Target, an Apple domain-containing protein from Toxocara canis: MCSAFASLLDCYNFYAGYYLLRSGNVIIPHVESVDSCLQKCANAEELYGFICRSVMVENKRNNCVLSKWDRLSRPDRFMRSNKFHINYYERICDLEQVCN

Starting binder, a nanobody (VHH): QVQLVESGGGLVQAGGSLRLSCAASRSLSDFESIGWYRQAPGKQRELVADIISSGKTFYADSVKGRFTIARDNAKNTAYLQMNSLKPEDTAVYYCNALLKSFFTNELWGQGTQVTVSS

Structure prediction before any mutation:
């Protein structure tokens, strides 16, 4: 059962200052936390109809960007920016194990 | 306010060529990325070609070798050269840009129709 932030976050690798260019599928503005964003990715098939592979969090504006892509599927778009104030989280666990 | 204005669409026979233009109301150096999407009736919008701030280009597999994206910084204009056009290329083509300072702010043009007759 998905029970804690540590458990959910342990299903992601973290890359500070990175993003996937033009790879966002759903943008969720004004998220309350990184954990909320990661949980929406874990549930994205039910919520949005796609399997979420990665998440980008724009800290200054609290934007959550869910993506069906990751570094393996779009390696040429994995880029670093000091201007977006953005972090990249990449799924490494089964999508269905988060909260059931 | 940033505006993107497309031009150069039209009707062309299969095998022909068109060049689309996207004129920006500000310097192209303000963009992390400028590119082209297309949408045929009843189809999902798809990324066709993209050029990023470093000058690196990306193309959809369906257009590689036939389409070329370029930019002219002096004219604040991006171009999509479309050669060897096929009926399957028939769509509305949209210019799109991503500003360097705002990751989630995608700017869209109004679209220009390209129709390729057999």
């Amino acid at each position: 059962m998905c029970s804690a932030f540590a458990s959910l976050l342990d299903c992601y690798n973290f890359y500070a200052g990175y993003y996937l260019l033009r790879s966002g599928n759903v943008i969720i503005p004004h998220v309350e936390s990184v954990d909320s964003c990661l949980q929406k990715c874990a549930n994205a098939e039910e919520l949005y109809g796609f399997i979420c592979r990665s998440v980008m969090v724009e800290n200054k504006r609290n934007n959550c960007v869910l993506s069906k892509w990751d570094r393996l599927s779009r390696p040429d778009r994995f880029m670093r920016s000091n201007k977006f104030h953005i972090n990249y989280y990449e799924r490494i666990c089964d999508l269905e194990q988060v909260c059931n | 306010q940033v505006q993107l204005v497309e031009s150069g669409g039209g009707l062309v026979q299969a095998g022909g060529s068109l060049r689309l233009s996207c004129a920006a109301s500000r310097s192209l150096s303000d963009f992390e990325s400028i590119g082209w999407y297309r949408q045929a009736p009843g189809k999902q919008r798809e990324l066709v070609a993209d050029i990023i701030s470093s000058g690196k280009t990306f193309y959809a597999d369906s257009v590689k070798g036939r389409f070329t994206i370029a930019r002219d910084n002096a004219k604040n204009t991006a171009y999509l050269q479309m050669n060897s056009l096929k009926p399957e290329d028939t769509a509305v083509y949209y210019c799109n840009a991503l500003l360097k300072s705002f990751f989630t702010n995608e700017l869209w043009g109004q679209g220009t129709q390209v129709t390729v007759s057999s």

Residues are numbered sequentially along each chain, not by an antibody scheme. In the starting complex, target Arg22 sits among residues from all three binder CDR loops and the framework. On one side, CDR2 meets target Leu21, Asp76, Arg77 and Met79. On the other, CDR3 covers a hydrophobic patch of target Tyr19, Met56, Val65, Phe84 and Ile86 and reaches the loop carrying Arg61. All structures and effects here come from calculations on the interface, not from experiments. Each variant is compared with its parent, the best design up to that point.

## Leu98→Ile

Leu98, in the binder's CDR3, only grazes target Leu21, Arg22 and Phe84. With isoleucine the predicted effect is positive, and the variant becomes the parent. Ile98 rests against target Arg22 and Phe84, so branching closer to the backbone probably fills this space better.

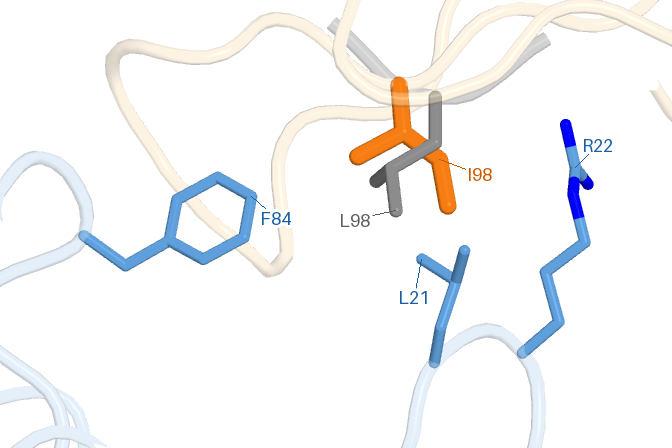
Leu98→Ile, with the old side chain gray, the new one orange, and target Leu21, Arg22 and Phe84 blue. The close-ups each come from a single predicted structure, whose polar contacts are dashed; the description keeps to bonds found in a majority of the models.

## Gly35→Ala

Gly35 in CDR1 has no side chain and hardly reaches target Arg22. The alanine variant ranks better and is carried forward. Its methyl group lies against the arginine, plausibly filling a small gap. Binder Ser33 also gains a backbone hydrogen bond to Arg22, while binder Asn96 loses one.

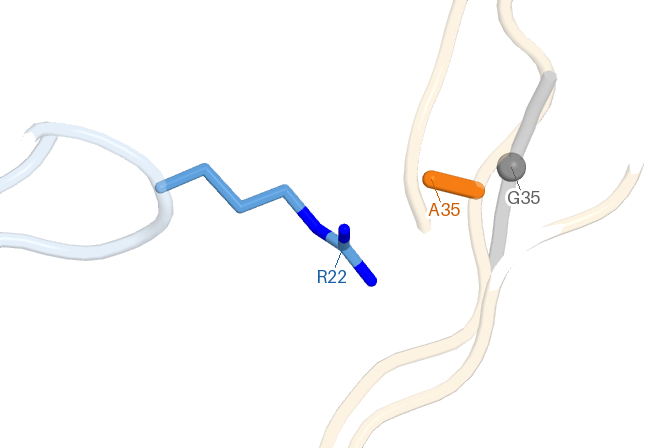
Gly35→Ala beside target Arg22.

## Leu99→Asp/Ser101→Glu/Phe103→Tyr

In CDR3, Leu99 brushes target Phe84, Ser101 makes a backbone hydrogen bond to target Arg61, and Phe103 covers the hydrophobic patch. The variant is predicted to bind more tightly, and all three changes are kept.

Tyr103 stays on the patch and adds hydrogen bonds to the backbone of target Leu20 and Ser23. Asp99 and Glu101 make little contact, though their charge may suit target Arg61 and Lys83 nearby. This variant alone cannot show which change matters.

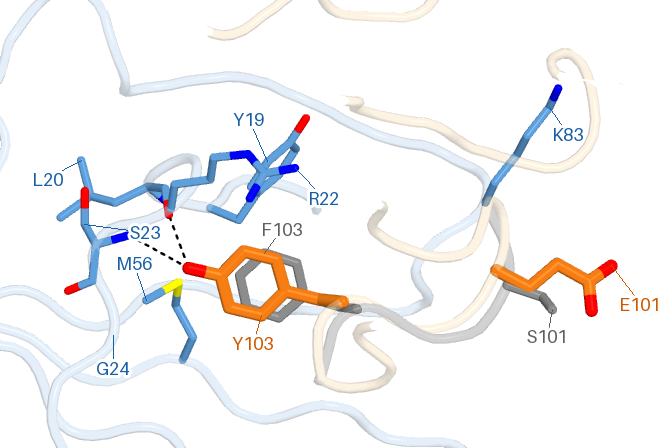
Phe103→Tyr and Ser101→Glu, with target residues including Tyr19, Leu20, Ser23 and Lys83.

## Tyr103→Phe

This reversal removes the hydroxyl through which binder Tyr103 bonds to the backbone of target Leu20 and Ser23. The ranking is essentially unchanged, and the parent keeps tyrosine. Phenylalanine covers the same hydrophobic patch, suggesting that the ring does most of the work and that the previous gain owes more to Asp99, Glu101 or both.

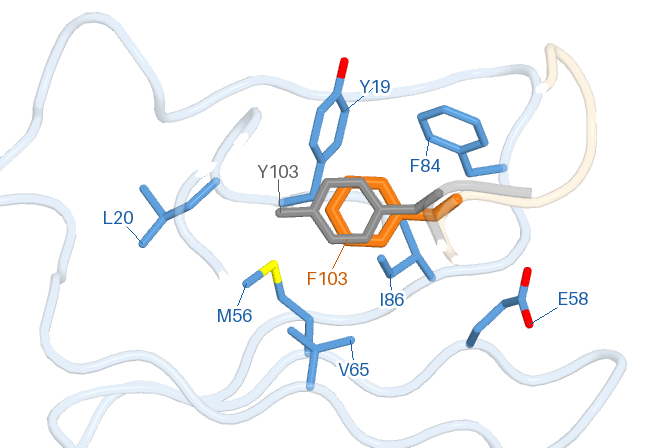
Tyr103→Phe among target Tyr19, Leu20, Met56, Val65, Phe84 and Ile86.

## Asp50→Trp

Asp50 in CDR2 forms salt bridges with target Arg22 and Arg77. Tryptophan is strongly disfavored by the calculation, which finds no reliable placement for the binder. A large neutral ring cannot pair with the arginines' charges and may also crowd them.

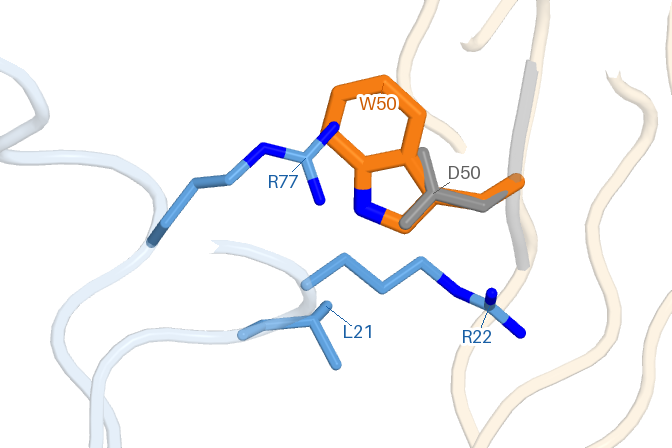
Asp50→Trp laid onto the parent's pose, near target Leu21, Arg22 and Arg77.

## Asp50→Ser

The same binder aspartate, paired with target Arg22 and Arg77, now becomes a small polar serine. This variant ranks far worse, and its pose is uncertain. Since both a small and a large replacement fail, the lost negative charge is the likeliest common cause.

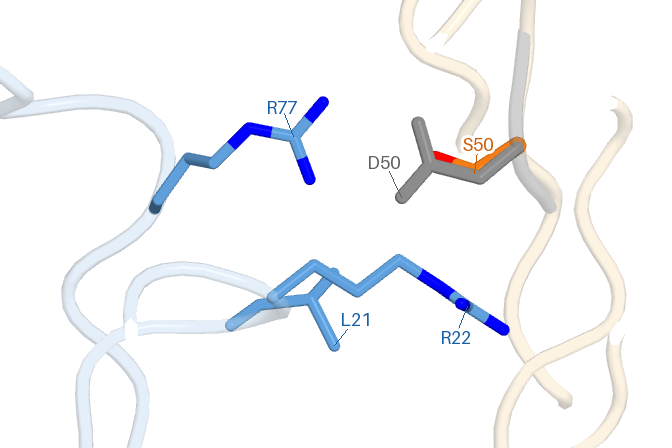
Asp50→Ser laid onto the parent's pose, near target Leu21, Arg22 and Arg77.

## Phe58→Tyr/Asp99→Glu/Tyr103→Phe

Binder Phe58 in CDR2 lies against target Leu21, Asp76, Arg77 and Met79. In CDR3, Asp99 skims target Phe84 and Tyr103 occupies the patch. The predicted effect is strongly negative.

Tyr58 hydrogen-bonds to the backbone of target Asp76 but leaves Leu21, while Glu99 remains peripheral and Phe103 stays on the patch. Tyr103→Phe is neutral alone, so suspicion falls on the other two changes or on the combination.

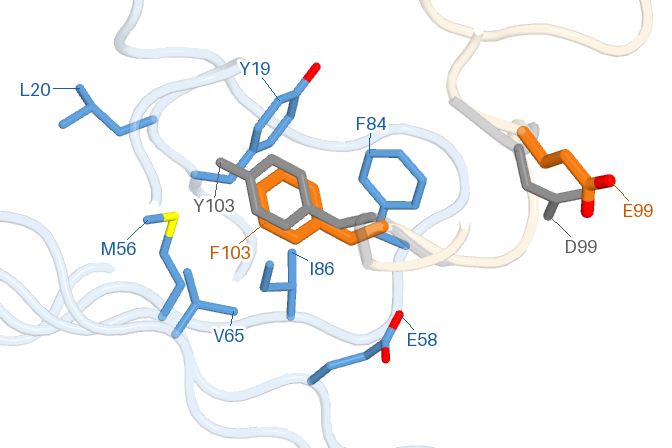
Tyr103→Phe and Asp99→Glu, with target residues including Tyr19, Met56 and Phe84.

## Asn96→Leu

Asn96, at the base of CDR3, hydrogen-bonds to target Arg22. With leucine the binder is predicted to bind far more weakly, and no trustworthy complex emerges. Leucine is similar in size but nonpolar, so it probably deprives the enclosed arginine of a polar partner.

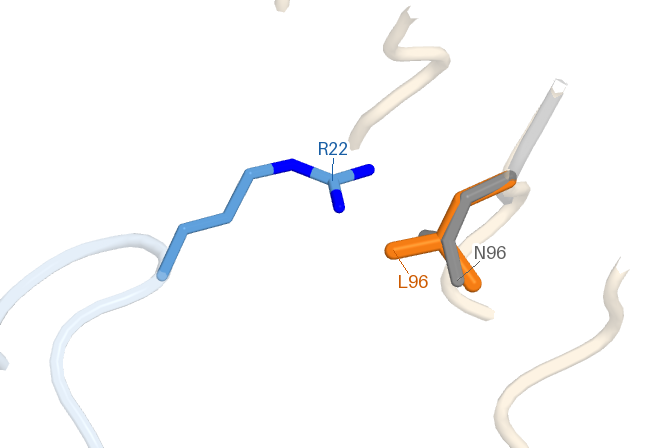
Asn96→Leu overlaid on the parent's pose, beside target Arg22.

## Ser33→Arg

Ser33 in CDR1 holds target Arg22 through backbone and side-chain hydrogen bonds. Arginine here ranks far worse and leaves the binder's position unresolved. A long, positive side chain would likely both crowd and repel the target's arginine.

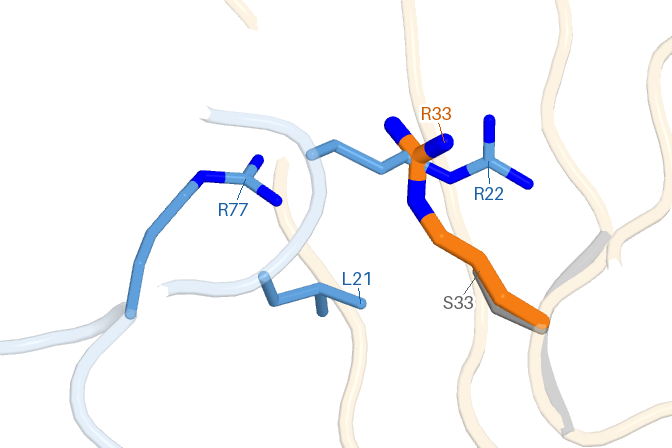
Ser33→Arg overlaid on the parent's pose, near target Leu21, Arg22 and Arg77.

## Phe58→Met

The ring of binder Phe58 spans target Leu21, Asp76, Arg77 and Met79. The calculation strongly disfavors methionine. Met58 touches target Arg74 and Arg77 but gives up the rest, and binder Ile52 loses target Leu21. A flexible chain seems a poor substitute for the broad, flat ring.

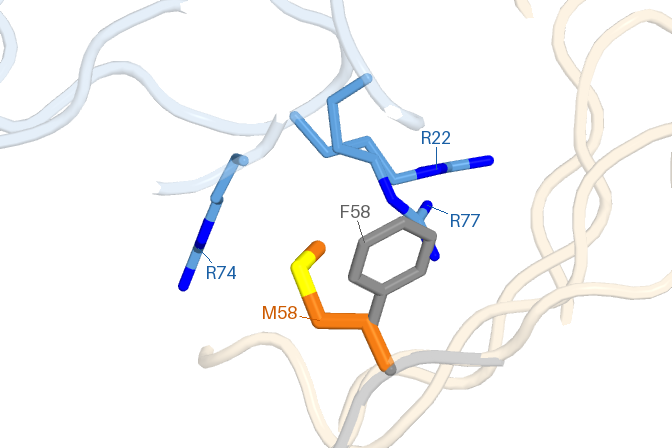
Phe58→Met with the parent laid onto the new pose, near target Arg22, Arg74 and Arg77.

## Tyr103→Trp

Binder Tyr103 fills the hydrophobic patch and hydrogen-bonds to target Leu20, Ser23 and Glu58. Tryptophan has a large negative predicted effect. It still covers the patch, but those bonds vanish, as do the ones from binder Thr104 to target Glu58. Since phenylalanine is tolerated, the likely problem is extra bulk displacing the loop.

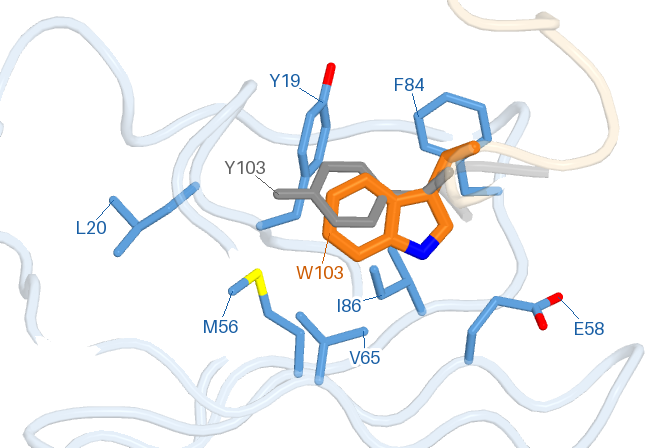
Tyr103→Trp, with target residues including Tyr19, Leu20, Met56 and Glu58.

## Ser33→Ala/Ile98→Pro/Phe102→Tyr

In the parent, Ser33 bonds to target Arg22, Ile98 contacts target Arg22 and Phe84, and Phe102 leans on target Lys60 and Arg61. Together the changes rank far worse.

Ala33 touches target Leu21 instead, Pro98 retains only Phe84, and Tyr102 adds contact with target Glu58. Binder Ala35 also parts from Arg22. Loosening the hold on this arginine probably outweighs the polar contacts gained elsewhere, though no single change can be blamed.

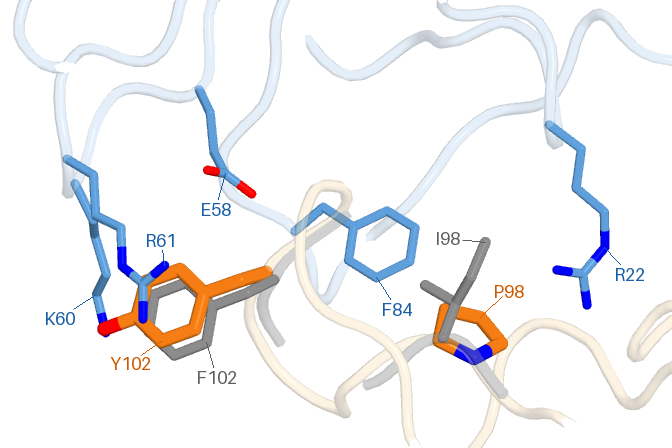
Phe102→Tyr and Ile98→Pro, with target Arg22, Glu58, Lys60, Arg61 and Phe84.

## Phe102→Glu

Phe102 in CDR3 sets a nonpolar ring against target Lys60 and Arg61. Glutamate is favored by the calculation, and this variant becomes the parent. Glu102 forms a salt bridge with Arg61, which apparently outweighs its closeness to the like-charged target Glu58.

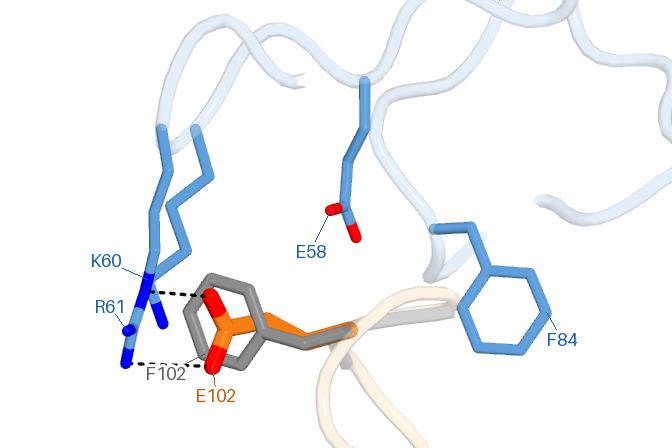
Phe102→Glu near target Glu58, Lys60, Arg61 and Phe84.

## Glu32→Phe/Ser33→Trp/Ile34→Tyr

In CDR1, Glu32 rests on target Phe84, Ser33 bonds to target Arg22, and Ile34 scarcely meets that arginine. The variant is predicted to bind much more weakly and has no dependable pose. Three aromatic side chains may overfill the space around Arg22, but their effects cannot be separated.

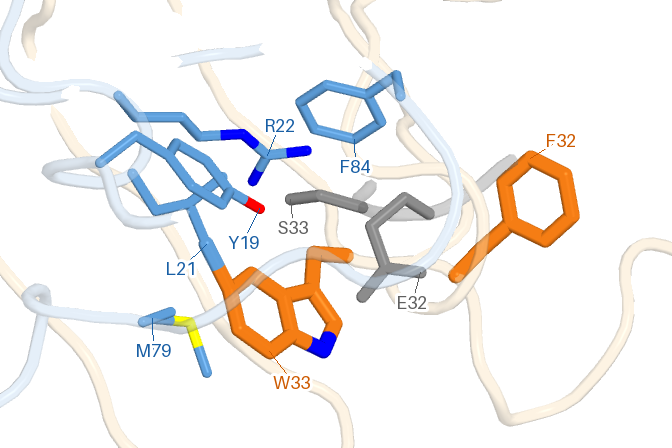
Ser33→Trp and Glu32→Phe, with target Tyr19, Leu21, Arg22, Met79 and Phe84.

## Thr104→Tyr

Thr104 in CDR3 touches target Ile27 and hydrogen-bonds to target Glu58 and Asn63. Tyrosine ranks far worse. It reaches further, to target Val65 and Ile86, but loses those bonds, and binder Tyr103 loses its contact with target Met56 and its backbone bond to Glu58. The added ring seems to disturb its neighbor's fit.

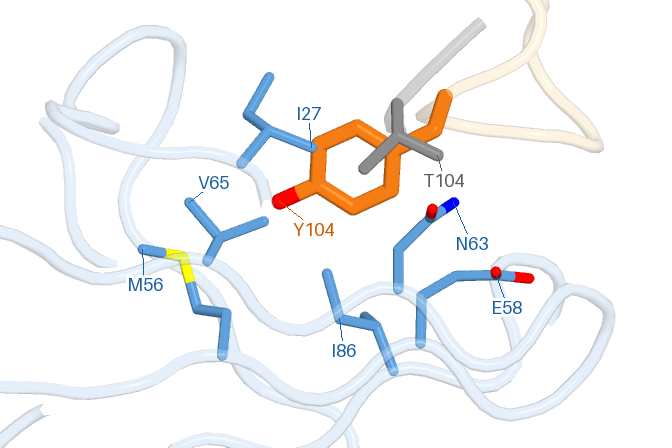
Thr104→Tyr among target Ile27, Met56, Glu58, Asn63, Val65 and Ile86.

## Ile52→Leu

Ile52 in CDR2 sits against target Leu21 and Met79. Leucine makes no appreciable predicted difference, so isoleucine stays. The contacts are the same, suggesting that either hydrophobic shape fits.

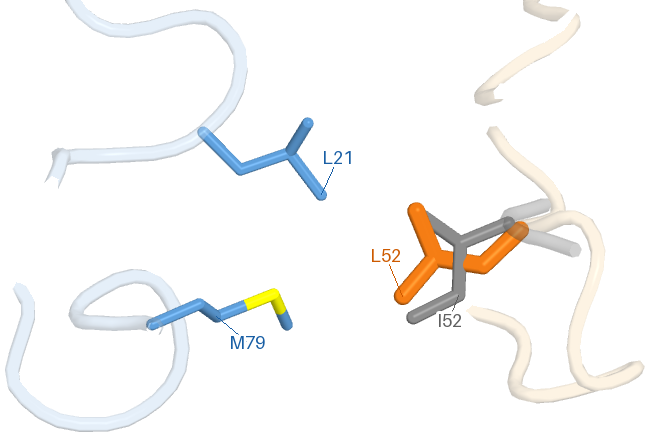
Ile52→Leu beside target Leu21 and Met79.

## Ser33→Gln/Ile98→Asp/Tyr103→Met

Binder Ser33 and Ile98 both contact target Arg22, while Tyr103 lies on the hydrophobic patch. This combination is heavily disfavored, and the complex cannot be modelled with confidence. Crowding at position 33, lost nonpolar contact at 98 and the missing ring at 103 could each contribute.

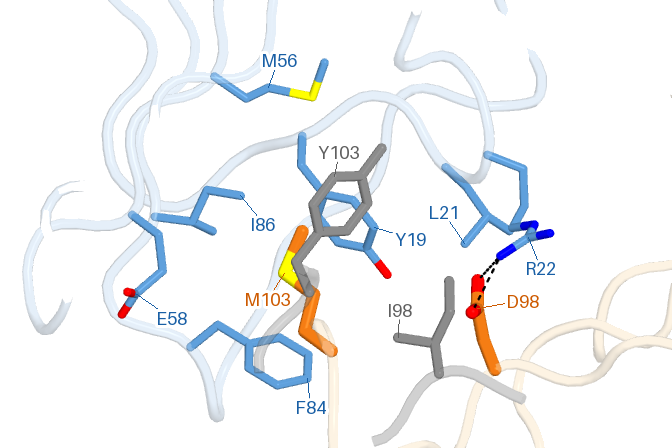
Tyr103→Met and Ile98→Asp, with target residues including Tyr19, Arg22, Met56 and Phe84.

## Phe58→Leu

Leucine replaces the binder ring that contacts target Leu21, Asp76, Arg77 and Met79. Predicted binding is far weaker. Leu58 reaches only Arg77, so, as with methionine, hydrophobicity without the ring's breadth appears insufficient.

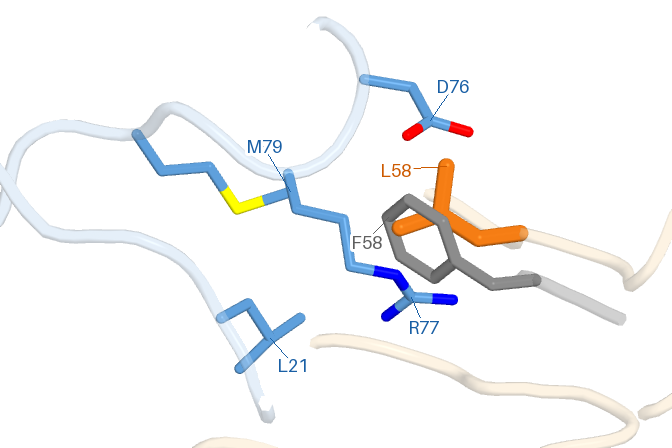
Phe58→Leu near target Leu21, Asp76, Arg77 and Met79.

## Ile34→Tyr/Ala35→Tyr/Phe58→Gln

Binder Ile34 lightly touches target Arg22, Ala35 sits directly against it, and Phe58 covers the surface around target Arg77. The variant ranks far worse, with no credible pose. Tyrosine at 35 may block the arginine's space, and glutamine removes the ring at 58, but none of the changes is tested alone.

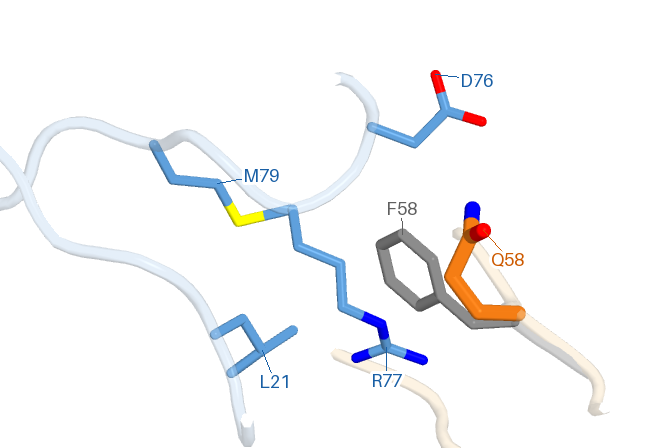
Phe58→Gln laid onto the parent's pose, near target Leu21, Asp76, Arg77 and Met79.

## The resulting design

The best design carries Gly35→Ala/Leu98→Ile/Leu99→Asp/Ser101→Glu/Phe102→Glu/Phe103→Tyr. It ranks far better than the starting nanobody, and its interface is predicted with confidence.

Its sequence: QVQLVESGGGLVQAGGSLRLSCAASRSLSDFESIAWYRQAPGKQRELVADIISSGKTFYADSVKGRFTIARDNAKNTAYLQMNSLKPEDTAVYYCNAIDKEEYTNELWGQGTQVTVSS

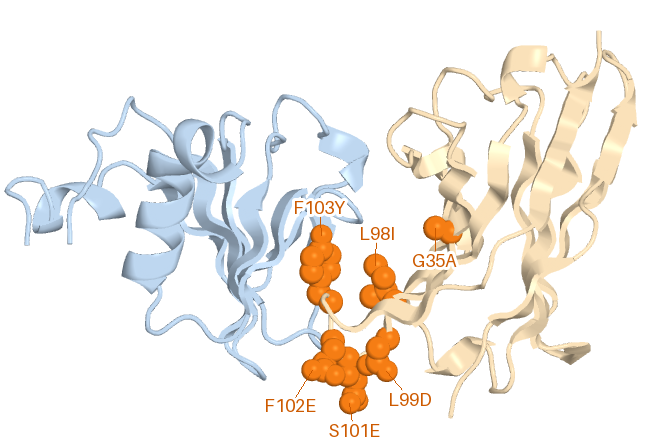
The final complex, with the target pale blue, the binder pale orange, and side chains that differ from the start as orange spheres.

## What this target wants

The predictions favor a snug, partly polar pocket for target Arg22. Binder Asp50 supplies negative charge, Ser33, Tyr37 and Asn96 supply hydrogen bonds, and Ala35, Leu47 and Ile98 form the walls. Small refinements of fit are favored here, while removing polar partners or adding large side chains is not.

Beside the pocket, the calculations prefer phenylalanine at binder position 58, isoleucine or leucine at 52, and tyrosine or phenylalanine at 103. Position 104 does better as a small, hydrogen-bonding threonine than as tyrosine. An acidic CDR3 tip is also favored, most clearly Glu102 facing target Arg61. Avoid methionine or leucine at 58, and avoid extra bulk at 103 or 104, which in the models costs hydrogen bonds to target Glu58.